# Reshaping a helical minibinder for ENY2

A lone tryptophan sits amid the binding site of ENY2, a transcription and mRNA export factor. Around it, the target's helices present nonpolar side chains interspersed with lysines and arginines. An 84-residue minibinder lays two helices against this surface.

Target sequence: MNKDAQMKAVINQKLIETGERERLKELLRAKLIECGWRDQLKAHCKDVINEKGVEHVTVDDLVAEITPKGRALVPDSVKKELLQRIRAFLAQHASL

Starting binder: KKKKKKKKRIYKFIARALYRILKRILIELREEEEEEEGKGGGKKKKKKELVEFILLEIILPEMQAALEEDFEEAAEEVVEEEEQ

The predicted pose of the binder on its target:
Amino acid sequence: MNKDAQMKAVINQKLIETGERERLKELLRAKLIECGWRDQLKAHCKDVINEKGVEHVTVDDLVAEITPKGRALVPDSVKKELLQRIRAFLAQHASL
Amino acid sequence: KKKKKKKKRIYKFIARALYRILKRILIELREEEEEEEGKGGGKKKKKKELVEFILLEIILPEMQAALEEDFEEAAEEVVEEEEQ
């Protein structure tokens, strides 16, 4: 096991033990729901499926059609808060 | 009844599409971290690698499971409304 794999395993264990993994996941999930990301993209996907027909649509088709909206809907504040939480975790638990 | 199975498959497709878009968003977020001038040596490179690890290998899989659960419930809601 190399040093990078060992370090990642230690970080993962600390995320689990402190509860930070669950808090980071819930932060992101809750914020995407609050800003409408989940519901608006679901509606857009339904529109694409209705237009193309369920027997002809692929996941790649959906991704191509909804990506511009999906990227635009995520507020910068959500991205910054997520990064700030990760940075704080690393400073506190990995001296980074 | 075949319509119900087809709608469950559709919602699985939607969840997978949202996961791929979320993955792209998290990758772009990592790239924003890279723009802070990575000339600083090993400590900044290590921090950047760990940020990427947490985003893509820890948080993203947890979000995939959450998206799949959310859309499984949505598929059941749609079926109930159509029966009225």

All structures and binding effects here are computed, so experiments might tell a different story. Each variant is made from the incumbent, the best design so far, and its replacements carry forward only if it ranks higher.

Variant 1. I58V and F71M alter helix 2, where I58 touches target N12, L15 and R21, and F71 lies against target R38 and K42. The pair is a predicted gain for binding and becomes the incumbent. V58 keeps L15 and R21, while M71 keeps K42. Less bulk may fit more comfortably, but the contacts don't explain the gain or show which replacement supplies it.

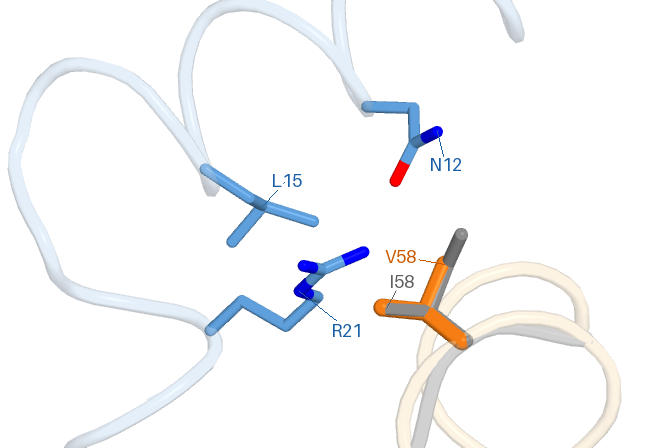
I58V, with the old side chain in gray, the new one in orange, and target N12, L15 and R21 in blue. Only one of the repeated predictions is pictured each time, with dashes for its possible hydrogen bonds; the discussion ignores those that don't recur across predictions.

Variant 2. R16E reverses the charge of a helix 1 residue resting on target V59. So here's the deal with this variant: it is predicted to bind about the same, and the incumbent stays. E16 still meets V59, a nonpolar neighbor that probably cares little about the sign of the charge.

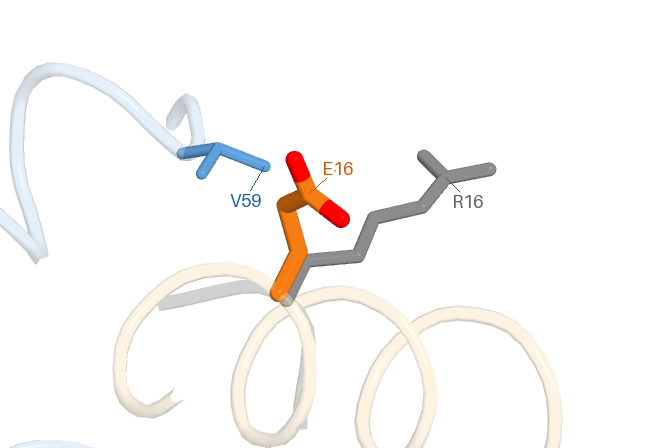
R16E beside target V59.

Variant 3. I21V and R30A in helix 1 accompany F53Y in helix 2. I21 touches target V63, I66, T67 and G70, R30 has no steady partner, and F53 meets target K8 and N12. Scoring the trio suggests better binding, so all three are kept. V21 trades V63 for the target's tryptophan, W37, A30 remains unengaged, and Y53 keeps both neighbors. Valine may sit more snugly, or tyrosine's hydroxyl may suit its polar surroundings.

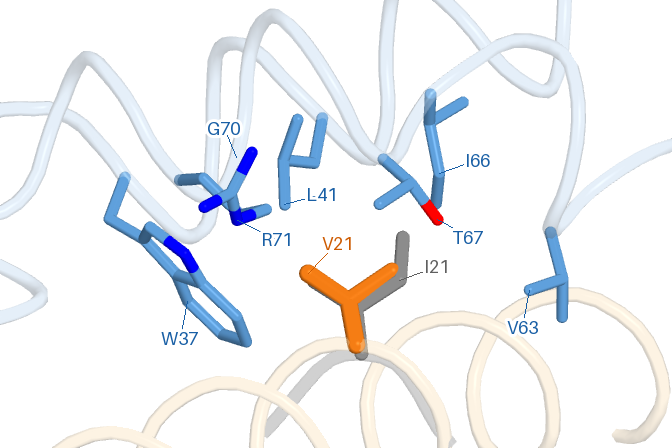
I21V among target W37, V63, I66, T67 and G70.

Variant 4. K46L replaces a lysine in the binder's helix 2 that leans on target M7. The replacement is modelled as binding-neutral and is dropped. Leucine keeps M7 and adds target L96, but that residue ends the chain and may be too mobile to offer much grip.

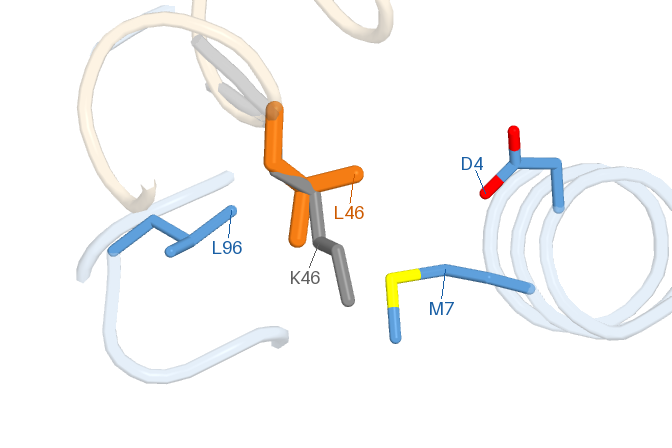
Binder K46L with target D4, M7 and L96.

Variant 5. V58L and M63F enlarge two helix 2 residues. V58 touches target L15 and R21, and M63 lies along target K25, L28 and R29. This variant is expected to bind worse, so the incumbent holds. L58 now reaches only target N12. F63 keeps methionine's partners, but binder D70 loses its salt bridge to R29. The added bulk may disturb how this helix settles.

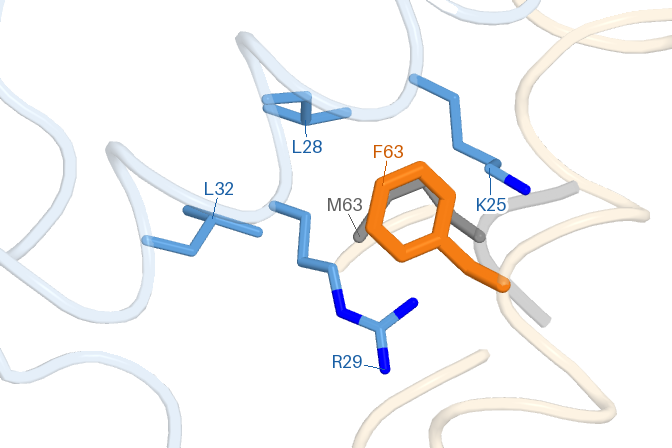
M63F against target K25, L28, R29 and L32.

Variant 6. L22I changes a helix 1 leucine nestled against target L32 and W37, while A66E changes a helix 2 alanine that grazes target R29. Scoring suggests poorer binding, and neither is kept. I22 retains both neighbors. E66 forms salt bridges with target K25 and R29, but binder D70 loses its own to R29. The acids may compete for one arginine, or isoleucine's branching may fit less well.

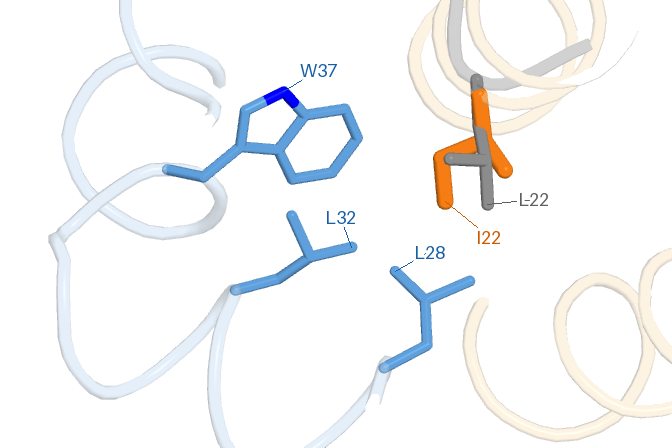
L22I with target L28, L32 and W37.

Variant 7. I59L shifts the branch point of a helix 2 side chain touching target L24. The replacement is computed to be binding-neutral, leaving the incumbent in place. L59 additionally reaches target K25, L28 and L82, so touching more residues need not improve the prediction.

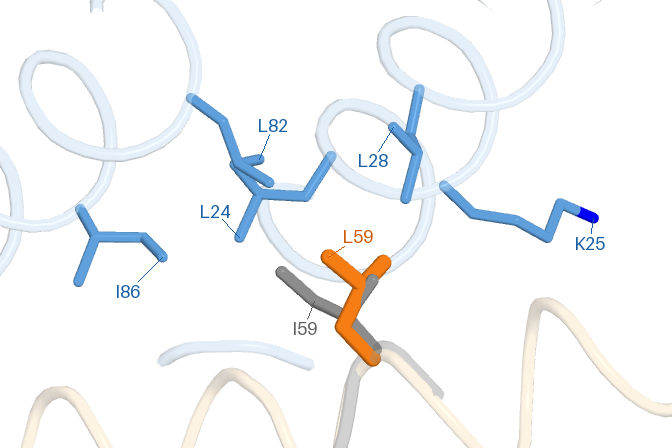
I59L among target L24, K25, L28, L82 and I86.

Variant 8. F13L and E33V in helix 1 join E62A in helix 2. F13 rests on target V59, E33 pairs with target R87, and E62 pairs with target R21 near E22 and K25. This variant is predicted to bind about the same and is set aside. L13 only brushes the target, V33 meets target L83, and A62 keeps K25. Both salt bridges vanish, so they may be worth little, or new packing and relief from E22's negative charge may compensate.

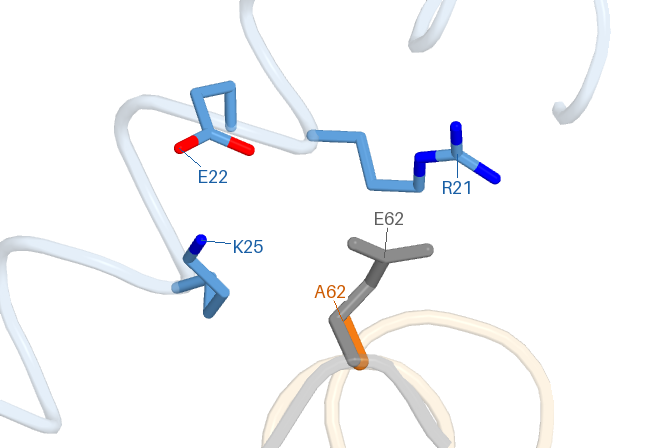
E62A near target R21, E22 and K25.

Variant 9. K43H and E49Q fall early in helix 2, where K43 touches target L96 and E49 sits near the similarly charged target D4. Scoring suggests unchanged binding, and the incumbent remains. H43 keeps L96, and Q49 skims D4. The repulsion that disappears is probably mild, as it often is where water screens charges.

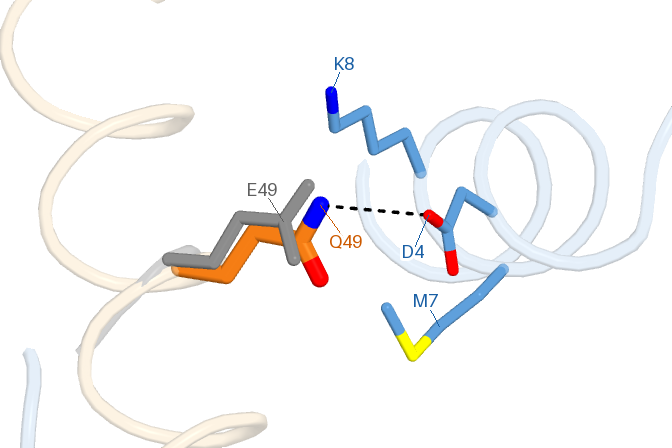
E49Q near target D4, M7 and K8.

Variant 10. R24W in helix 1 comes with Y53D and L55Y in helix 2. R24 lies near target R71, Y53 covers target K8 and N12, and L55 meets target L82 and I86. The set is a large predicted loss for binding and is discarded. W24 rests on R71, D53 loses N12, and Y55 keeps both partners. Tyrosine may be too bulky and polar for that greasy patch, and aspartate cannot cover what a ring does, but no single cause is isolated.

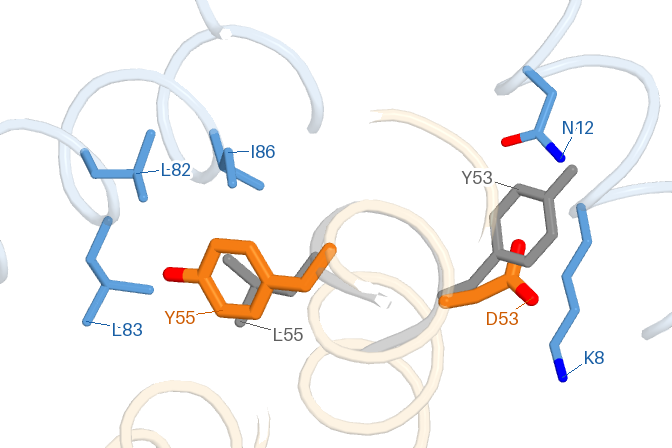
L55Y and Y53D with target K8, N12, L82, L83 and I86.

Variant 11. I54V and M63Q alter helix 2. I54 sits among target I11, L15, I86 and L90, while M63 spans target K25, L28 and R29. Here the prediction is worse binding, so the incumbent stands. V54 loses I11 and L90. Q63 keeps L28 and hydrogen-bonds to the backbone of K25, but lets go of R29. The new bond probably cannot repay the missing nonpolar packing.

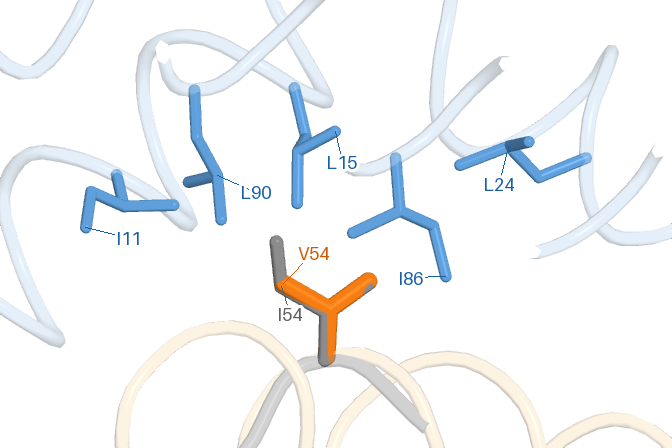
I54V among target I11, L15, L24, I86 and L90.

Variant 12. K47I replaces a helix 2 lysine lying against target R87 and L96. Scoring points to unchanged binding, so the lysine stays. I47 keeps only L96, and binder E36 loses a salt bridge to R87, which suggests that these particular contacts contribute little.

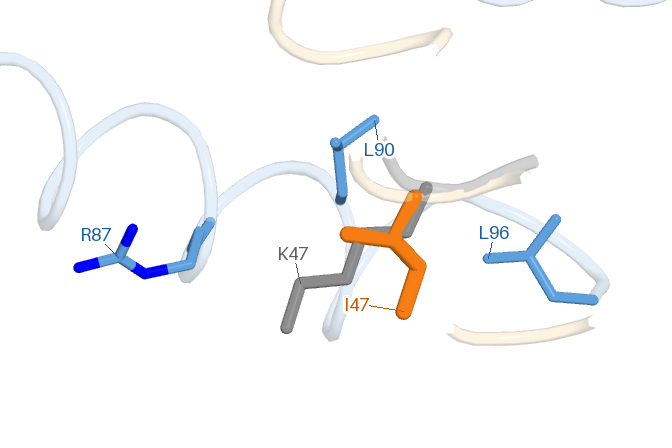
K47I beside target R87, L90 and L96.

Variant 13. V78E puts an acid late in helix 2, where valine has no lasting contact with the target. The replacement is a predicted gain for binding and joins the incumbent. E78 forms a salt bridge with target K46, and binder Y11 gains contact with target K42. This lone replacement earns the credit, probably because it adds a charge pair without giving up an existing contact.

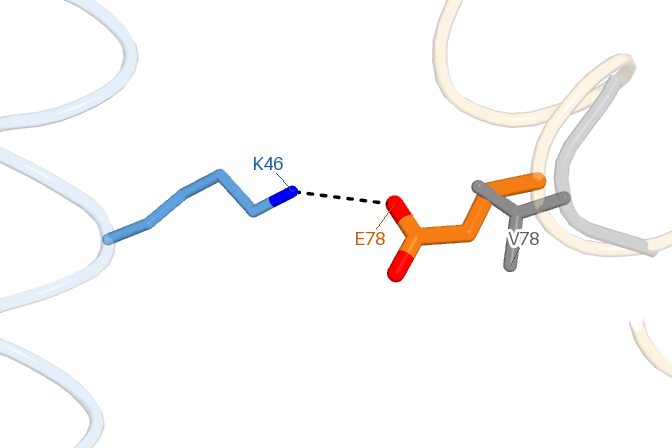
V78E with target K46.

Variant 14. Y11R and L22P in helix 1 accompany A66G in helix 2. Y11 touches target K42 and hydrogen-bonds to target K46, L22 meets target L28, L32 and W37, and A66 skims target K25 and R29. This variant is expected to bind far worse and is dropped. R11 has no steady partner, P22 keeps only W37, and G66 grazes target R38. Beyond the lost contacts, proline and glycine may destabilize their helices.

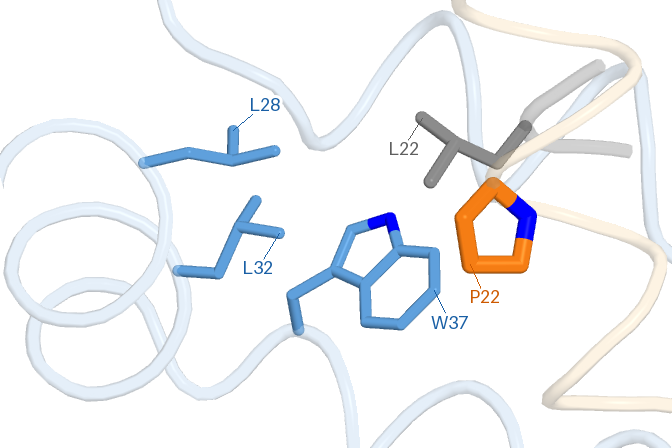
L22P beside target L28, L32 and W37.

Variant 15. L22K, V51A and A66L span both helices. L22 contacts target L28, L32 and W37, V51 rests on target I86, and A66 lightly touches target K25 and R29. Scoring suggests much poorer binding, and the incumbent holds. K22 loses L28, while A51 and L66 make only glancing contact. A charge among nonpolar residues is a plausible cost, as is thinner packing at position 51.

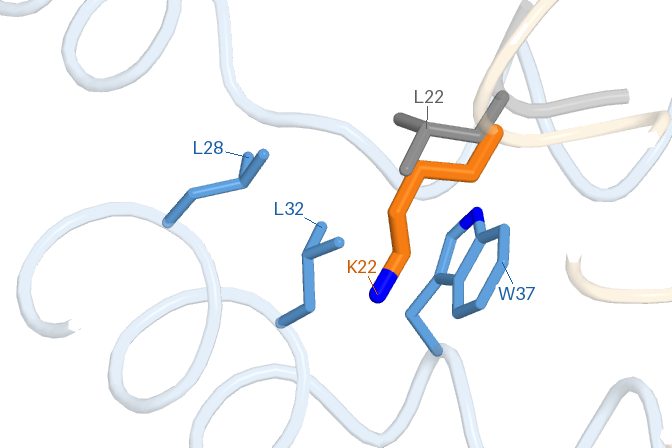
L22K against target L28, L32 and W37.

Variant 16. R20Q and E36K in helix 1 join D70K in helix 2. All three old residues form salt bridges: R20 with target D60, E36 with target R87, and D70 with target R29 and R38. The combination is a large computed loss for binding and is not kept. Every one of those bridges breaks, leaving Q20 on target V63, K36 beside R87 and K70 against R38. Swapping attraction for repulsion likely contributes.

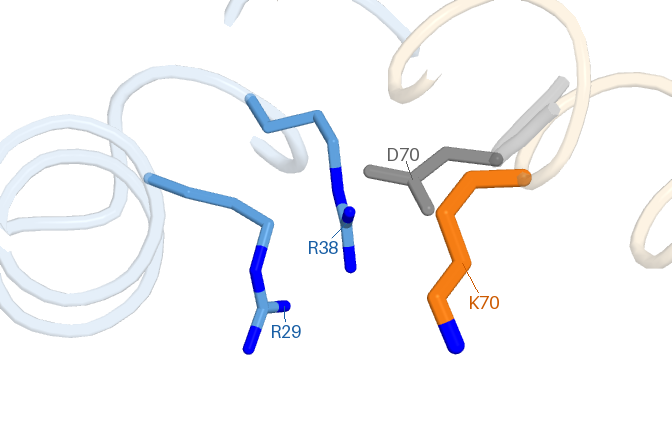
D70K with target R29 and R38.

Variant 17. K46R, I54L and A66D all lie in helix 2. Binder K46 touches target M7, I54 meets target I11, L15, I86 and L90, and A66 brushes target K25 and R29. The variant is predicted to bind worse, so nothing carries forward. R46 scarcely reaches the target, and L54 loses I11. D66 bridges to K25 and R29 but approaches target E26. Looser packing and that repulsion may outweigh the new bridges.

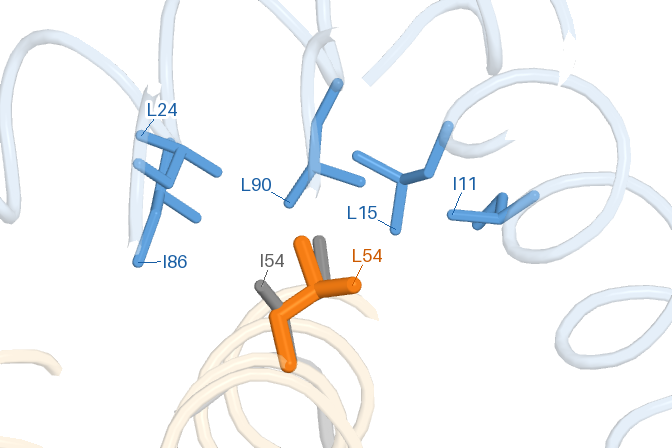
I54L among target I11, L15, L24, I86 and L90.

Variant 18. I14R and R20K in helix 1 come with K47M in helix 2. I14 lies on target K42 and C45, R20 engages target D60 and V63, and K47 touches target L96. Scoring suggests far poorer binding, and the incumbent stays. K20 preserves the D60 bridge, and M47 adds target L90. R14 trades K42 for target I49, while binder Y11 loses K42 and its hydrogen bond to target K46. An arginine crowding this lysine-flanked spot is a likely, though unproven, cause.

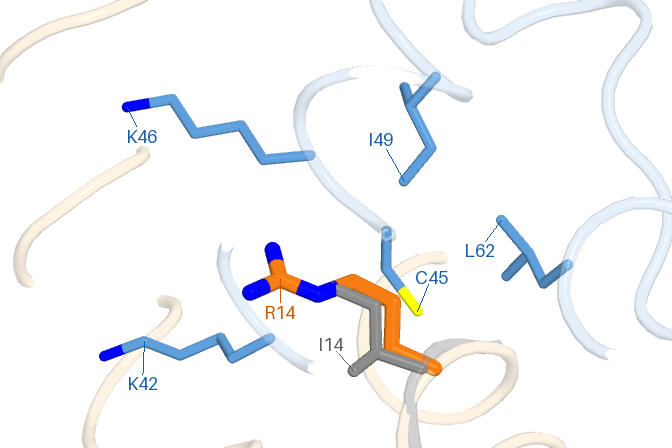
I14R among target K42, C45, K46, I49 and L62.

The best design overall is variant 13, which carries I21V, R30A, F53Y, I58V, F71M and V78E. It is predicted to bind far better than the starting design, and its interface is modelled with confidence.

Final binder: KKKKKKKKRIYKFIARALYRVLKRILIELAEEEEEEEGKGGGKKKKKKELVEYILLEVILPEMQAALEEDMEEAAEEEVEEEEQ

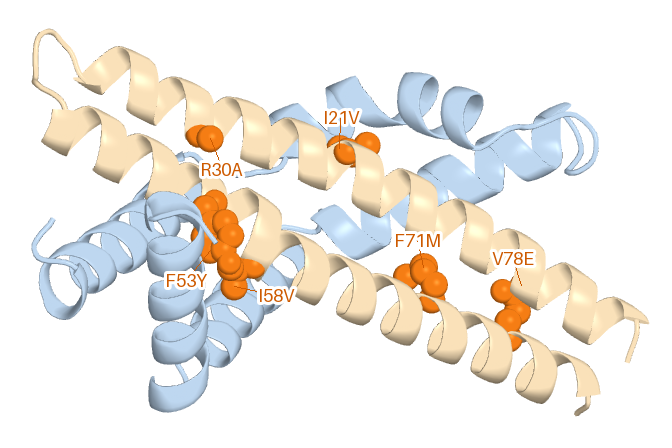
The final complex, with the target in pale blue, the binder in pale orange, and side chains that differ from the start as orange spheres.

For ENY2, the predictions favor two intact helices with closely fitted nonpolar faces. On helix 1, binder L18, V21 and L22 gather around target W37, while Y11 and I14 cover the stretch from target K42 to K46. On helix 2, binder L50, V51, I54 and L55 cover the patch around target I11, I86 and L90, with V58 on target L15 and M63 on target L28. Isoleucine appears to suit position 54, and an aromatic ring position 53, though both readings rest on combined replacements.

Around that core, the predictions favor complementary charges: most clearly binder E78 facing target K46, and probably D70 facing target R29 and R38, and R20 facing target D60. Binder positions 16, 43, 46, 47, 49 and 59 tolerate at least some change. The models appear to disfavor charges at positions 14 and 22, extra bulk at 55, 58 and 63, and helix breakers. Every variant that alters A66 also fares worse, always alongside other replacements, even when it forms new salt bridges.